# Mutating a minibinder against a bacterial lyase

A histidine stands among the leucines and tyrosines on a helical face of the target, a bacterial lyase, offering a ring that can both pack and hydrogen-bond. The binder facing it has 73 residues and three helices.

Target sequence: MRIESDSLGTKAVDDAAYYGIHTERARENFPVTSRPVDGRLVRNLILVKEACANANAETGRLAADKHRMIVGACEAILDDFDRFASELRTPAIQGGAGTSTNMNANEVIANLAAEMAGAKKGTYELIHPNDDVNMAQSTNDVYPTAGHMALVEYTTDLLDQLEKTRRLHPHFLNWLMNTASP

Starting binder: SDLEKMKDFLEDFRDGLNDSSDVNKVTKDQIKSNLEFIDKFEKLDDDDIDEKLDKFAEDQEEYNKKLKKLLSS

All structures and binding effects here are computed, and only experiments could confirm them. Each step applies mutations to the running best, initially the starting binder, and compares the two. Mutated residues are always the binder's.

## Step 1: D8E + L53T

Problem: Asp8 forms a salt bridge with the target's Arg35, and Leu53 packs against its Leu162, Arg166 and Phe172. True or false: D8E + L53T would cost the binder some predicted binding.

Solution: False; predicted binding is retained, and the running best stays. Glu8 keeps the charge and the salt bridge. The shorter Thr53 loses only Phe172, a contact that seems dispensable here.

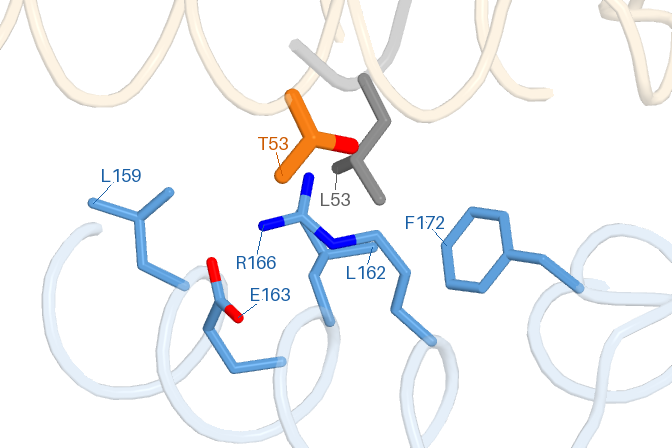
L53T near the target's Leu162, Arg166 and Phe172, with the old side chain gray, the new one orange and target residues blue. Throughout, dashed lines are the polar contacts of just the one model drawn; the description keeps to bonds found in a majority of the models.

## Step 2: F13M + N18V + E42M + A57S

Problem: Phe13 rests against the target's Tyr143, Pro144, Gly147 and His148. Asn18 grazes target Asn140, Glu42 has no steady partner, and Ala57 meets target Leu159. Tag this variant's predicted binding: better, worse or tie.

Solution: Worse, by far, and no reliable complex emerges. Flexible methionine may be a poor substitute for a flat, rigid ring, but any of these mutations could contribute.

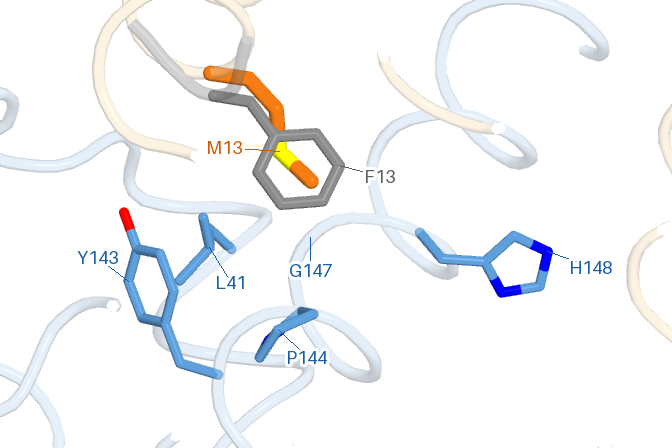
F13M beside the target's Tyr143, Pro144, Gly147 and His148.

## Step 3: M6Y

Problem: Met6 lies against the target's Tyr154, Thr155 and Leu158. Is the M6Y variant predicted to be a poorer binder than the running best?

Solution: No, it is predicted to be a better binder and becomes the running best. Tyr6 keeps those neighbours and adds a hydrogen bond to target Thr155. A ring with a hydroxyl probably suits this greasy patch with its polar spot. Elsewhere, binder Asn18 gains a hydrogen bond to target Asn140, while binder Thr27 leaves target His148.

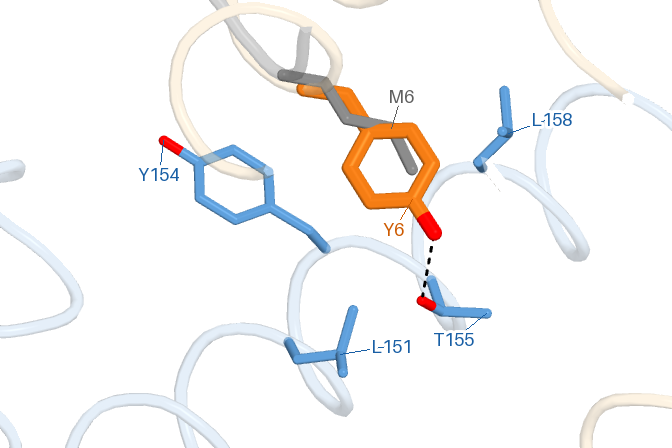
M6Y with the target's Tyr154, Thr155 and Leu158.

## Step 4: F13T + D46V + I49F + D50K

Problem: Phe13 occupies the target's surface around Pro144. Asp46 touches target Leu173, Ile49 touches target Phe172, and Asp50 pairs with target Arg166. Does this variant lose predicted affinity?

Solution: Yes, much predicted affinity is lost, and the binder's placement is uncertain. Threonine is too small to cover what a phenyl ring covers, and lysine would bring positive charge toward an arginine. Both are plausible causes, though neither is isolated.

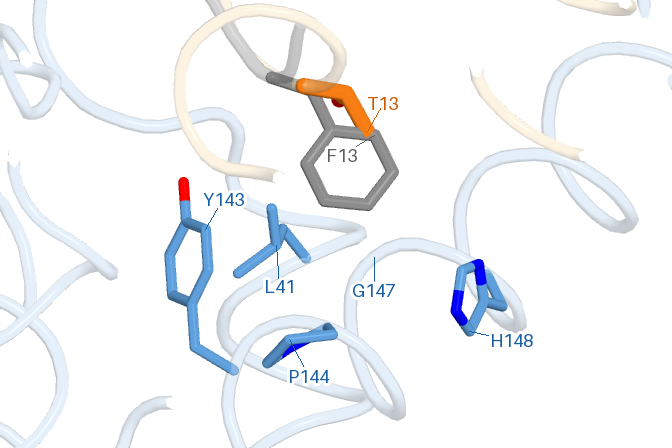
F13T with the target's Leu41, Tyr143, Pro144 and His148.

## Step 5: E4L + D12Q + V23I + L67I

Problem: Glu4 and Val23 have no steady partners. Asp12 pairs with the target's Arg35 and touches its Ala92, while Leu67 meets its His148. Characterise the predicted binding outcome of these mutations.

Solution: Improved binding is predicted, and the whole set is carried forward. Gln12 trades the salt bridge for hydrogen bonds to the backbone of target Pro36 and Asp38, and packs against Val37 and Ala92. Leu4 brushes target Thr179 and Ala180, Ile23 brushes Pro144, and Ile67 stays on His148. Binder Asp15 also gains a backbone hydrogen bond with target Gly95, and binder Gln30 bonds to His148. A longer, neutral amide may suit the exposed loop backbone, but the credit belongs to the group.

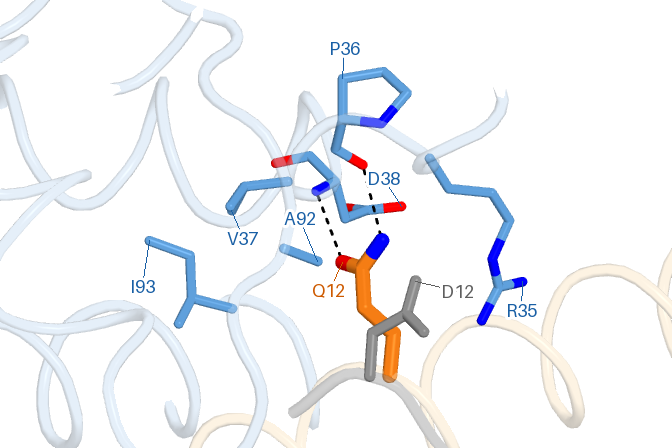
D12Q beside the target's Arg35, Pro36, Val37, Asp38 and Ala92.

## Step 6: D50E + F56H

Problem: Asp50 makes a salt bridge with the target's Arg166, and Phe56 covers its Thr155, Leu158 and Leu159. Where does this variant stand relative to the running best in predicted binding?

Solution: Far behind it in the prediction. Glu50 keeps the charge yet only grazes the arginine, and His56 holds no steady contact. The extra methylene may misplace the carboxylate, and a polar ring probably suits leucines poorly.

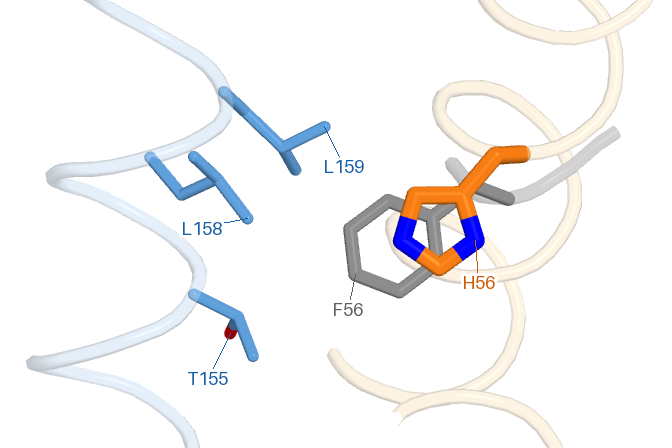
F56H with the target's Thr155, Leu158 and Leu159.

## Step 7: Q12Y + N24F + D50T + I67A

Problem: Gln12 bonds to the backbone of target Pro36 and Asp38. Asn24 touches target Pro144, Asp50 pairs with target Arg166, and Ile67 meets target His148. True or false: these mutations would cost some predicted binding.

Solution: True, predicted binding is lost. Tyr12 spreads along the target loop, Phe24 adds target Ala97 and Asn140, and Ala67 still touches His148. However, the backbone bonds at position 12 and the salt bridge at 50 disappear, and binder Phe13 loses target Pro144 and His148. The extra packing apparently cannot repay those losses.

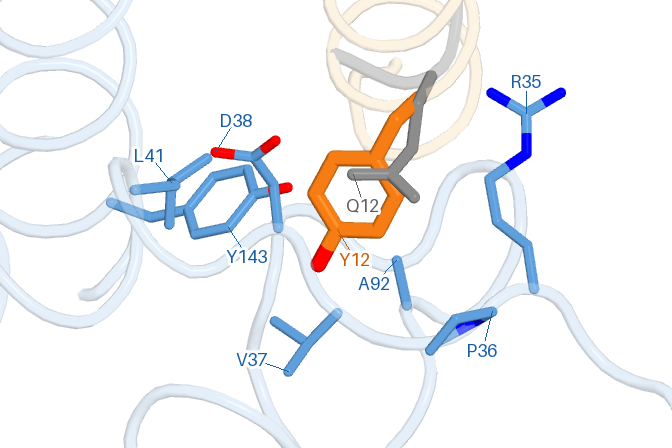
Q12Y with the target's Arg35 through Asp38, Leu41 and Ala92.

## Step 8: Y6L + N34D

Problem: Tyr6 packs against the target's Tyr154, Thr155 and Leu158 and hydrogen-bonds to Thr155. Asn34 lightly touches target Leu151 and Thr155. Tag the predicted binding: better, worse or tie.

Solution: Worse, by a wide margin. Leu6 loses the hydrogen bond and target Leu158, and Asp34 has no steady partner. This fits the earlier benefit of tyrosine, although a new charge near target Leu151 may also hurt.

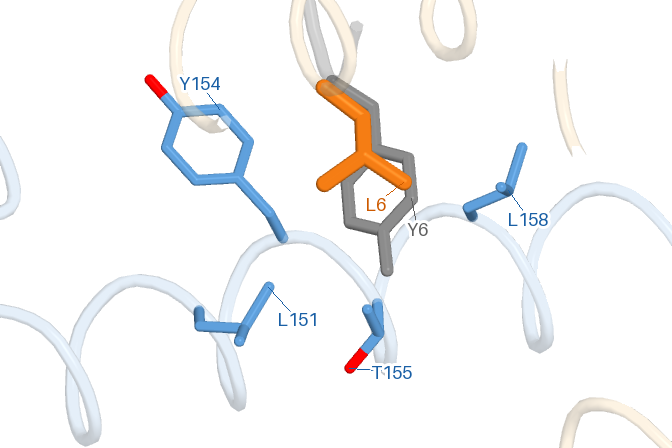
Y6L beside the target's Leu151, Tyr154, Thr155 and Leu158.

## Step 9: N18S + S20L + Q30I + F41I

Problem: Asn18 and Ser20 hydrogen-bond to the target's Asn140. Gln30 bonds to its His148 and touches Leu151, while Phe41 meets its Leu162 and Leu176. Is this variant predicted to be a poorer binder than the running best?

Solution: Yes, a poorer binder is predicted. Ser18 only skims the target and Leu20 loses steady contact. Ile30 keeps just target Leu151, and Ile41 just Leu176. The lost hydrogen bonds may be the cause, even though binder Thr27 gains one to target His148.

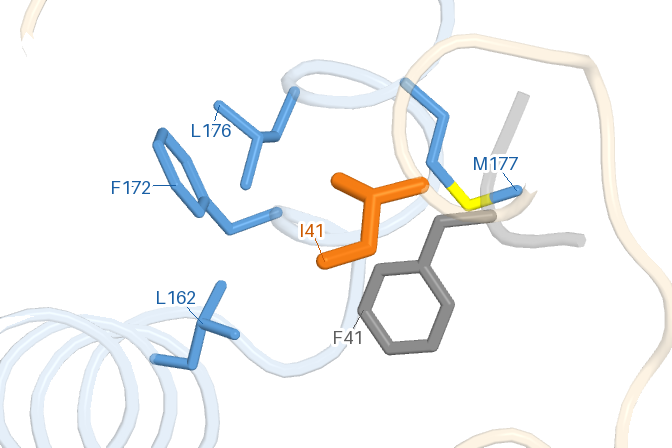
F41I near the target's Leu162, Phe172 and Leu176.

## Step 10: F9K

Problem: Phe9 nestles among the target's Asp38, Leu41, Ala150, Leu151 and Tyr154. Does the F9K variant lose predicted affinity?

Solution: Yes, predicted affinity is lost. Lys9 keeps only target Tyr154, the binder shifts, and its Tyr6 comes away from target Thr155. This mostly hydrophobic pocket probably resists burying a charge, despite the nearby aspartate.

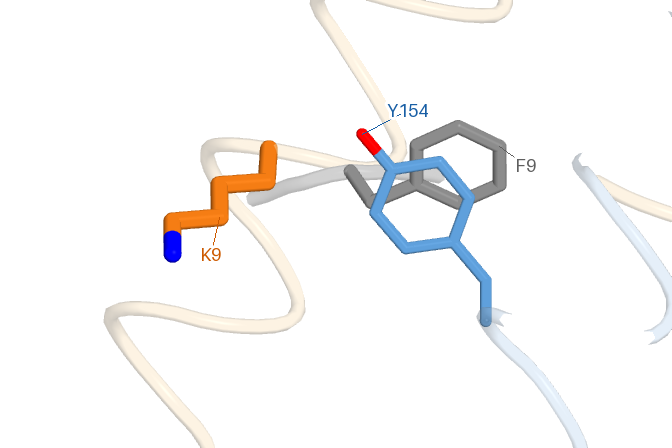
F9K and the target's Tyr154, with the old binder laid onto the new pose.

## Step 11: E42T + L44Q

Problem: Glu42 has no steady partner, and Leu44 just reaches the target's Leu173. Characterise the predicted binding outcome of E42T + L44Q.

Solution: Predicted binding is essentially unchanged, so the running best stays. Thr42 brushes target Met177 and Gln44 has no lasting contact. These peripheral positions seem to contribute little.

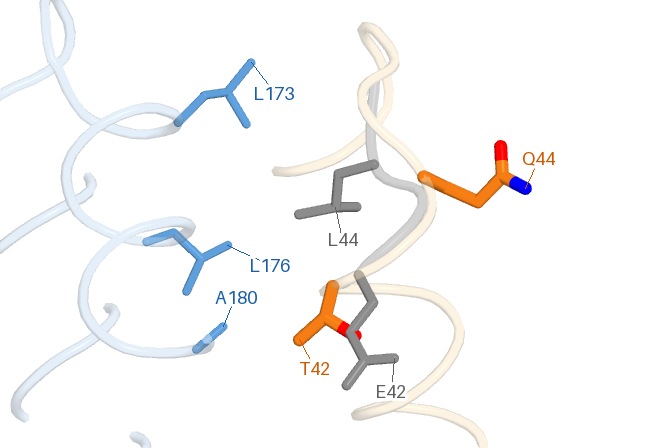
L44Q and E42T near the target's Leu173, Leu176 and Ala180.

## Step 12: K5E + F41A

Problem: Lys5 makes no steady contact, while Phe41 packs against the target's Leu162 and Leu176. Where does K5E + F41A stand relative to the running best in predicted binding?

Solution: Ahead of it in the prediction, and both mutations are kept. Glu5 remains without a partner, and Ala41 only grazes target Leu173 and Leu176. The contacts do not explain the gain, though the ring at 41 appears unnecessary.

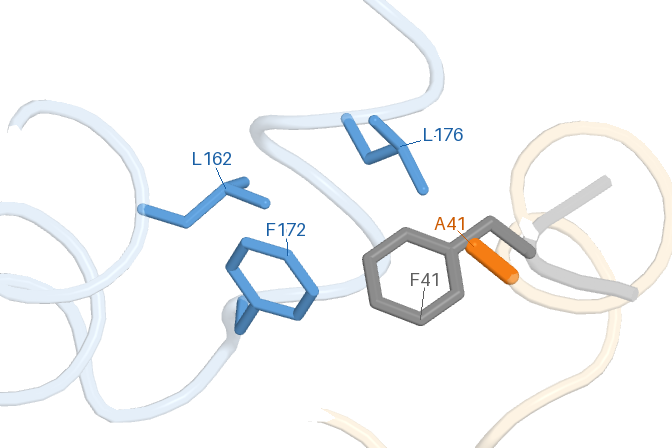
F41A with the target's Leu162, Phe172 and Leu176.

## Step 13: Q12T + I31V + D46Q + F56L

Problem: Gln12 bonds to the backbone of target Pro36 and Asp38. Ile31 brushes target Leu151, Asp46 skims target Pro170 through Leu173, and Phe56 covers target Thr155 and Leu159. True or false: these mutations would cost some predicted binding.

Solution: True, predicted binding falls sharply, with no dependable bound structure. Threonine may be too short to reach the loop backbone, and leucine may underfill the space at 56. The causes cannot be separated.

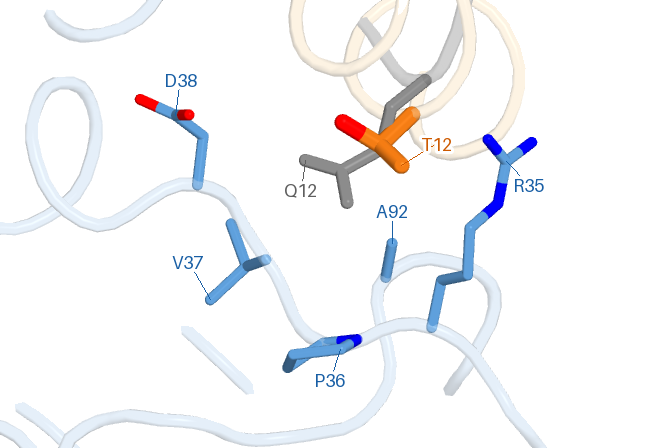
Q12T beside the target's Pro36, Val37, Asp38 and Ala92.

## Step 14: E42K + D50L

Problem: Glu42 now rests on the target's Met177, and Asp50 pairs with its Arg166. Tag the predicted binding of this variant: better, worse or tie.

Solution: Worse. Lys42 makes a backbone hydrogen bond with target Asn178, and Leu50 packs against target Arg166 and Leu173 but cannot form a salt bridge. Binder Gln30 also loses target His148. Every replacement of Asp50 so far accompanies a predicted loss, suggesting that its charge and length matter, though it never changes alone.

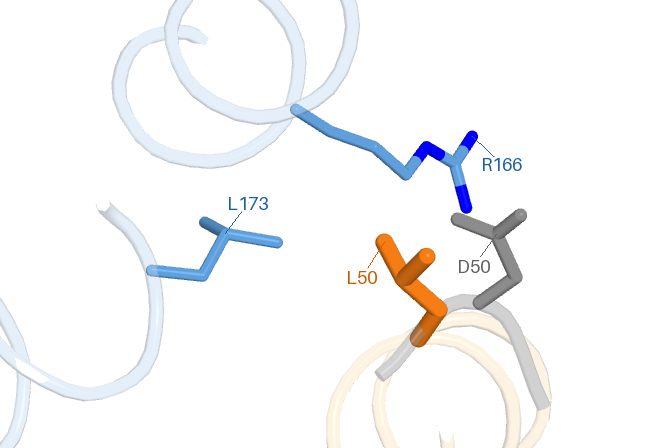
D50L with the target's Arg166 and Leu173.

## Step 15: S1K + L17I + N34D + I49T

Problem: Ser1 brushes the target's Thr179, and Asn34 its Leu151 and Thr155. Leu17 packs against target Tyr143 and Pro144, and Ile49 against target Phe172. Is this variant predicted to be a poorer binder than the running best?

Solution: Yes, a much poorer one in the prediction, with no trustworthy pose. N34D again appears in a large loss, but altered branching at 17 or added polarity at 49 could also disturb packing.

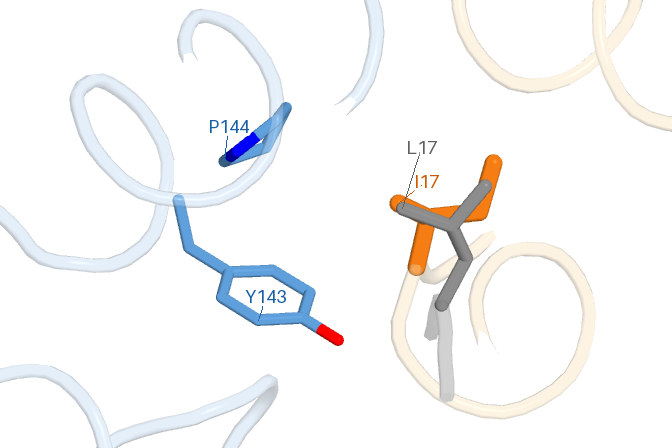
L17I beside the target's Tyr143 and Pro144.

## Step 16: D2L

Problem: Asp2, near the start of the binder's first helix, has no steady partner. Does the D2L variant lose predicted affinity?

Solution: No, predicted affinity is preserved, and the running best stays. Leu2 packs against the target's Asp157, Leu158 and Gln161. This partly polar edge may offer little reward for a hydrophobic side chain.

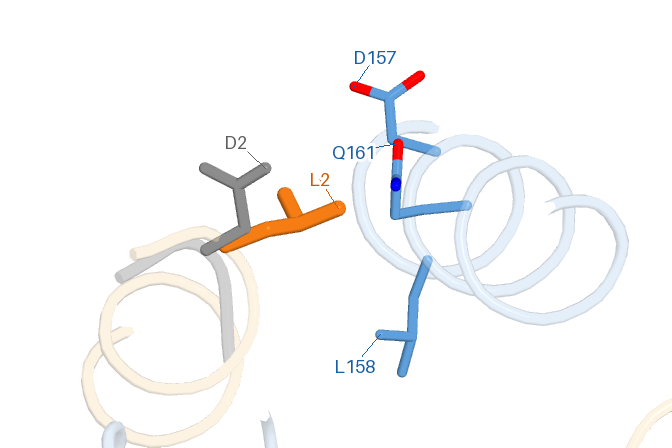
D2L with the target's Asp157, Leu158 and Gln161.

## The final design

The overall best comes from step 12 and carries E4L + K5E + M6Y + D12Q + V23I + F41A + L67I. It is predicted to bind far better than the starting design, with a confidently modelled interface.

Final binder: SDLLEYKDFLEQFRDGLNDSSDINKVTKDQIKSNLEFIDKAEKLDDDDIDEKLDKFAEDQEEYNKKIKKLLSS

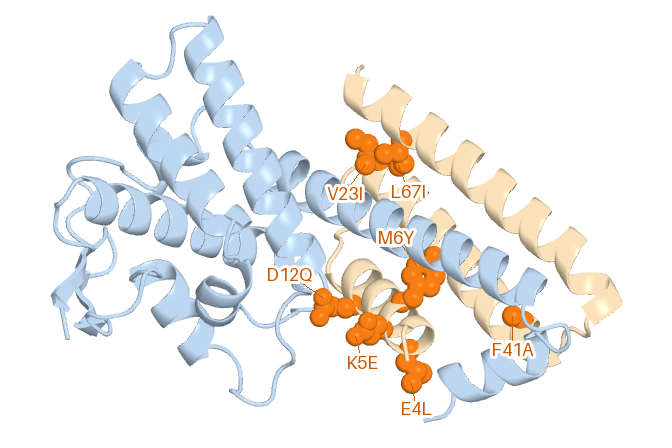
The whole final complex, with the target pale blue, the binder pale orange and side chains that differ from the start as orange spheres.

## What this target wants

The predictions favor aromatic side chains along the binder's first helix. Single mutations give the clearest evidence: tyrosine at 6 packs and hydrogen-bonds at target Thr155, and phenylalanine at 9 suits the pocket by target Leu41 and Leu151 better than lysine does.

Evidence from grouped mutations is less certain. It favors keeping Phe13 against target Tyr143 through His148, Phe56 against target Thr155 and Leu159, and the hydrophobic Leu17 and Ile49. Around this core, it favors well-placed polar groups: Gln12 for the backbone of target Pro36 and Asp38, Asn18 for target Asn140, Gln30 for target His148, and Asp50 for target Arg166.

The predictions disfavor a charge at 9, and probably also smaller or more polar replacements for the core rings, an aspartate at 34, and exchanging polar bonds for bulk. Binder position 41 can be small, and extra packing at the rim, as at position 2, need not improve predicted binding.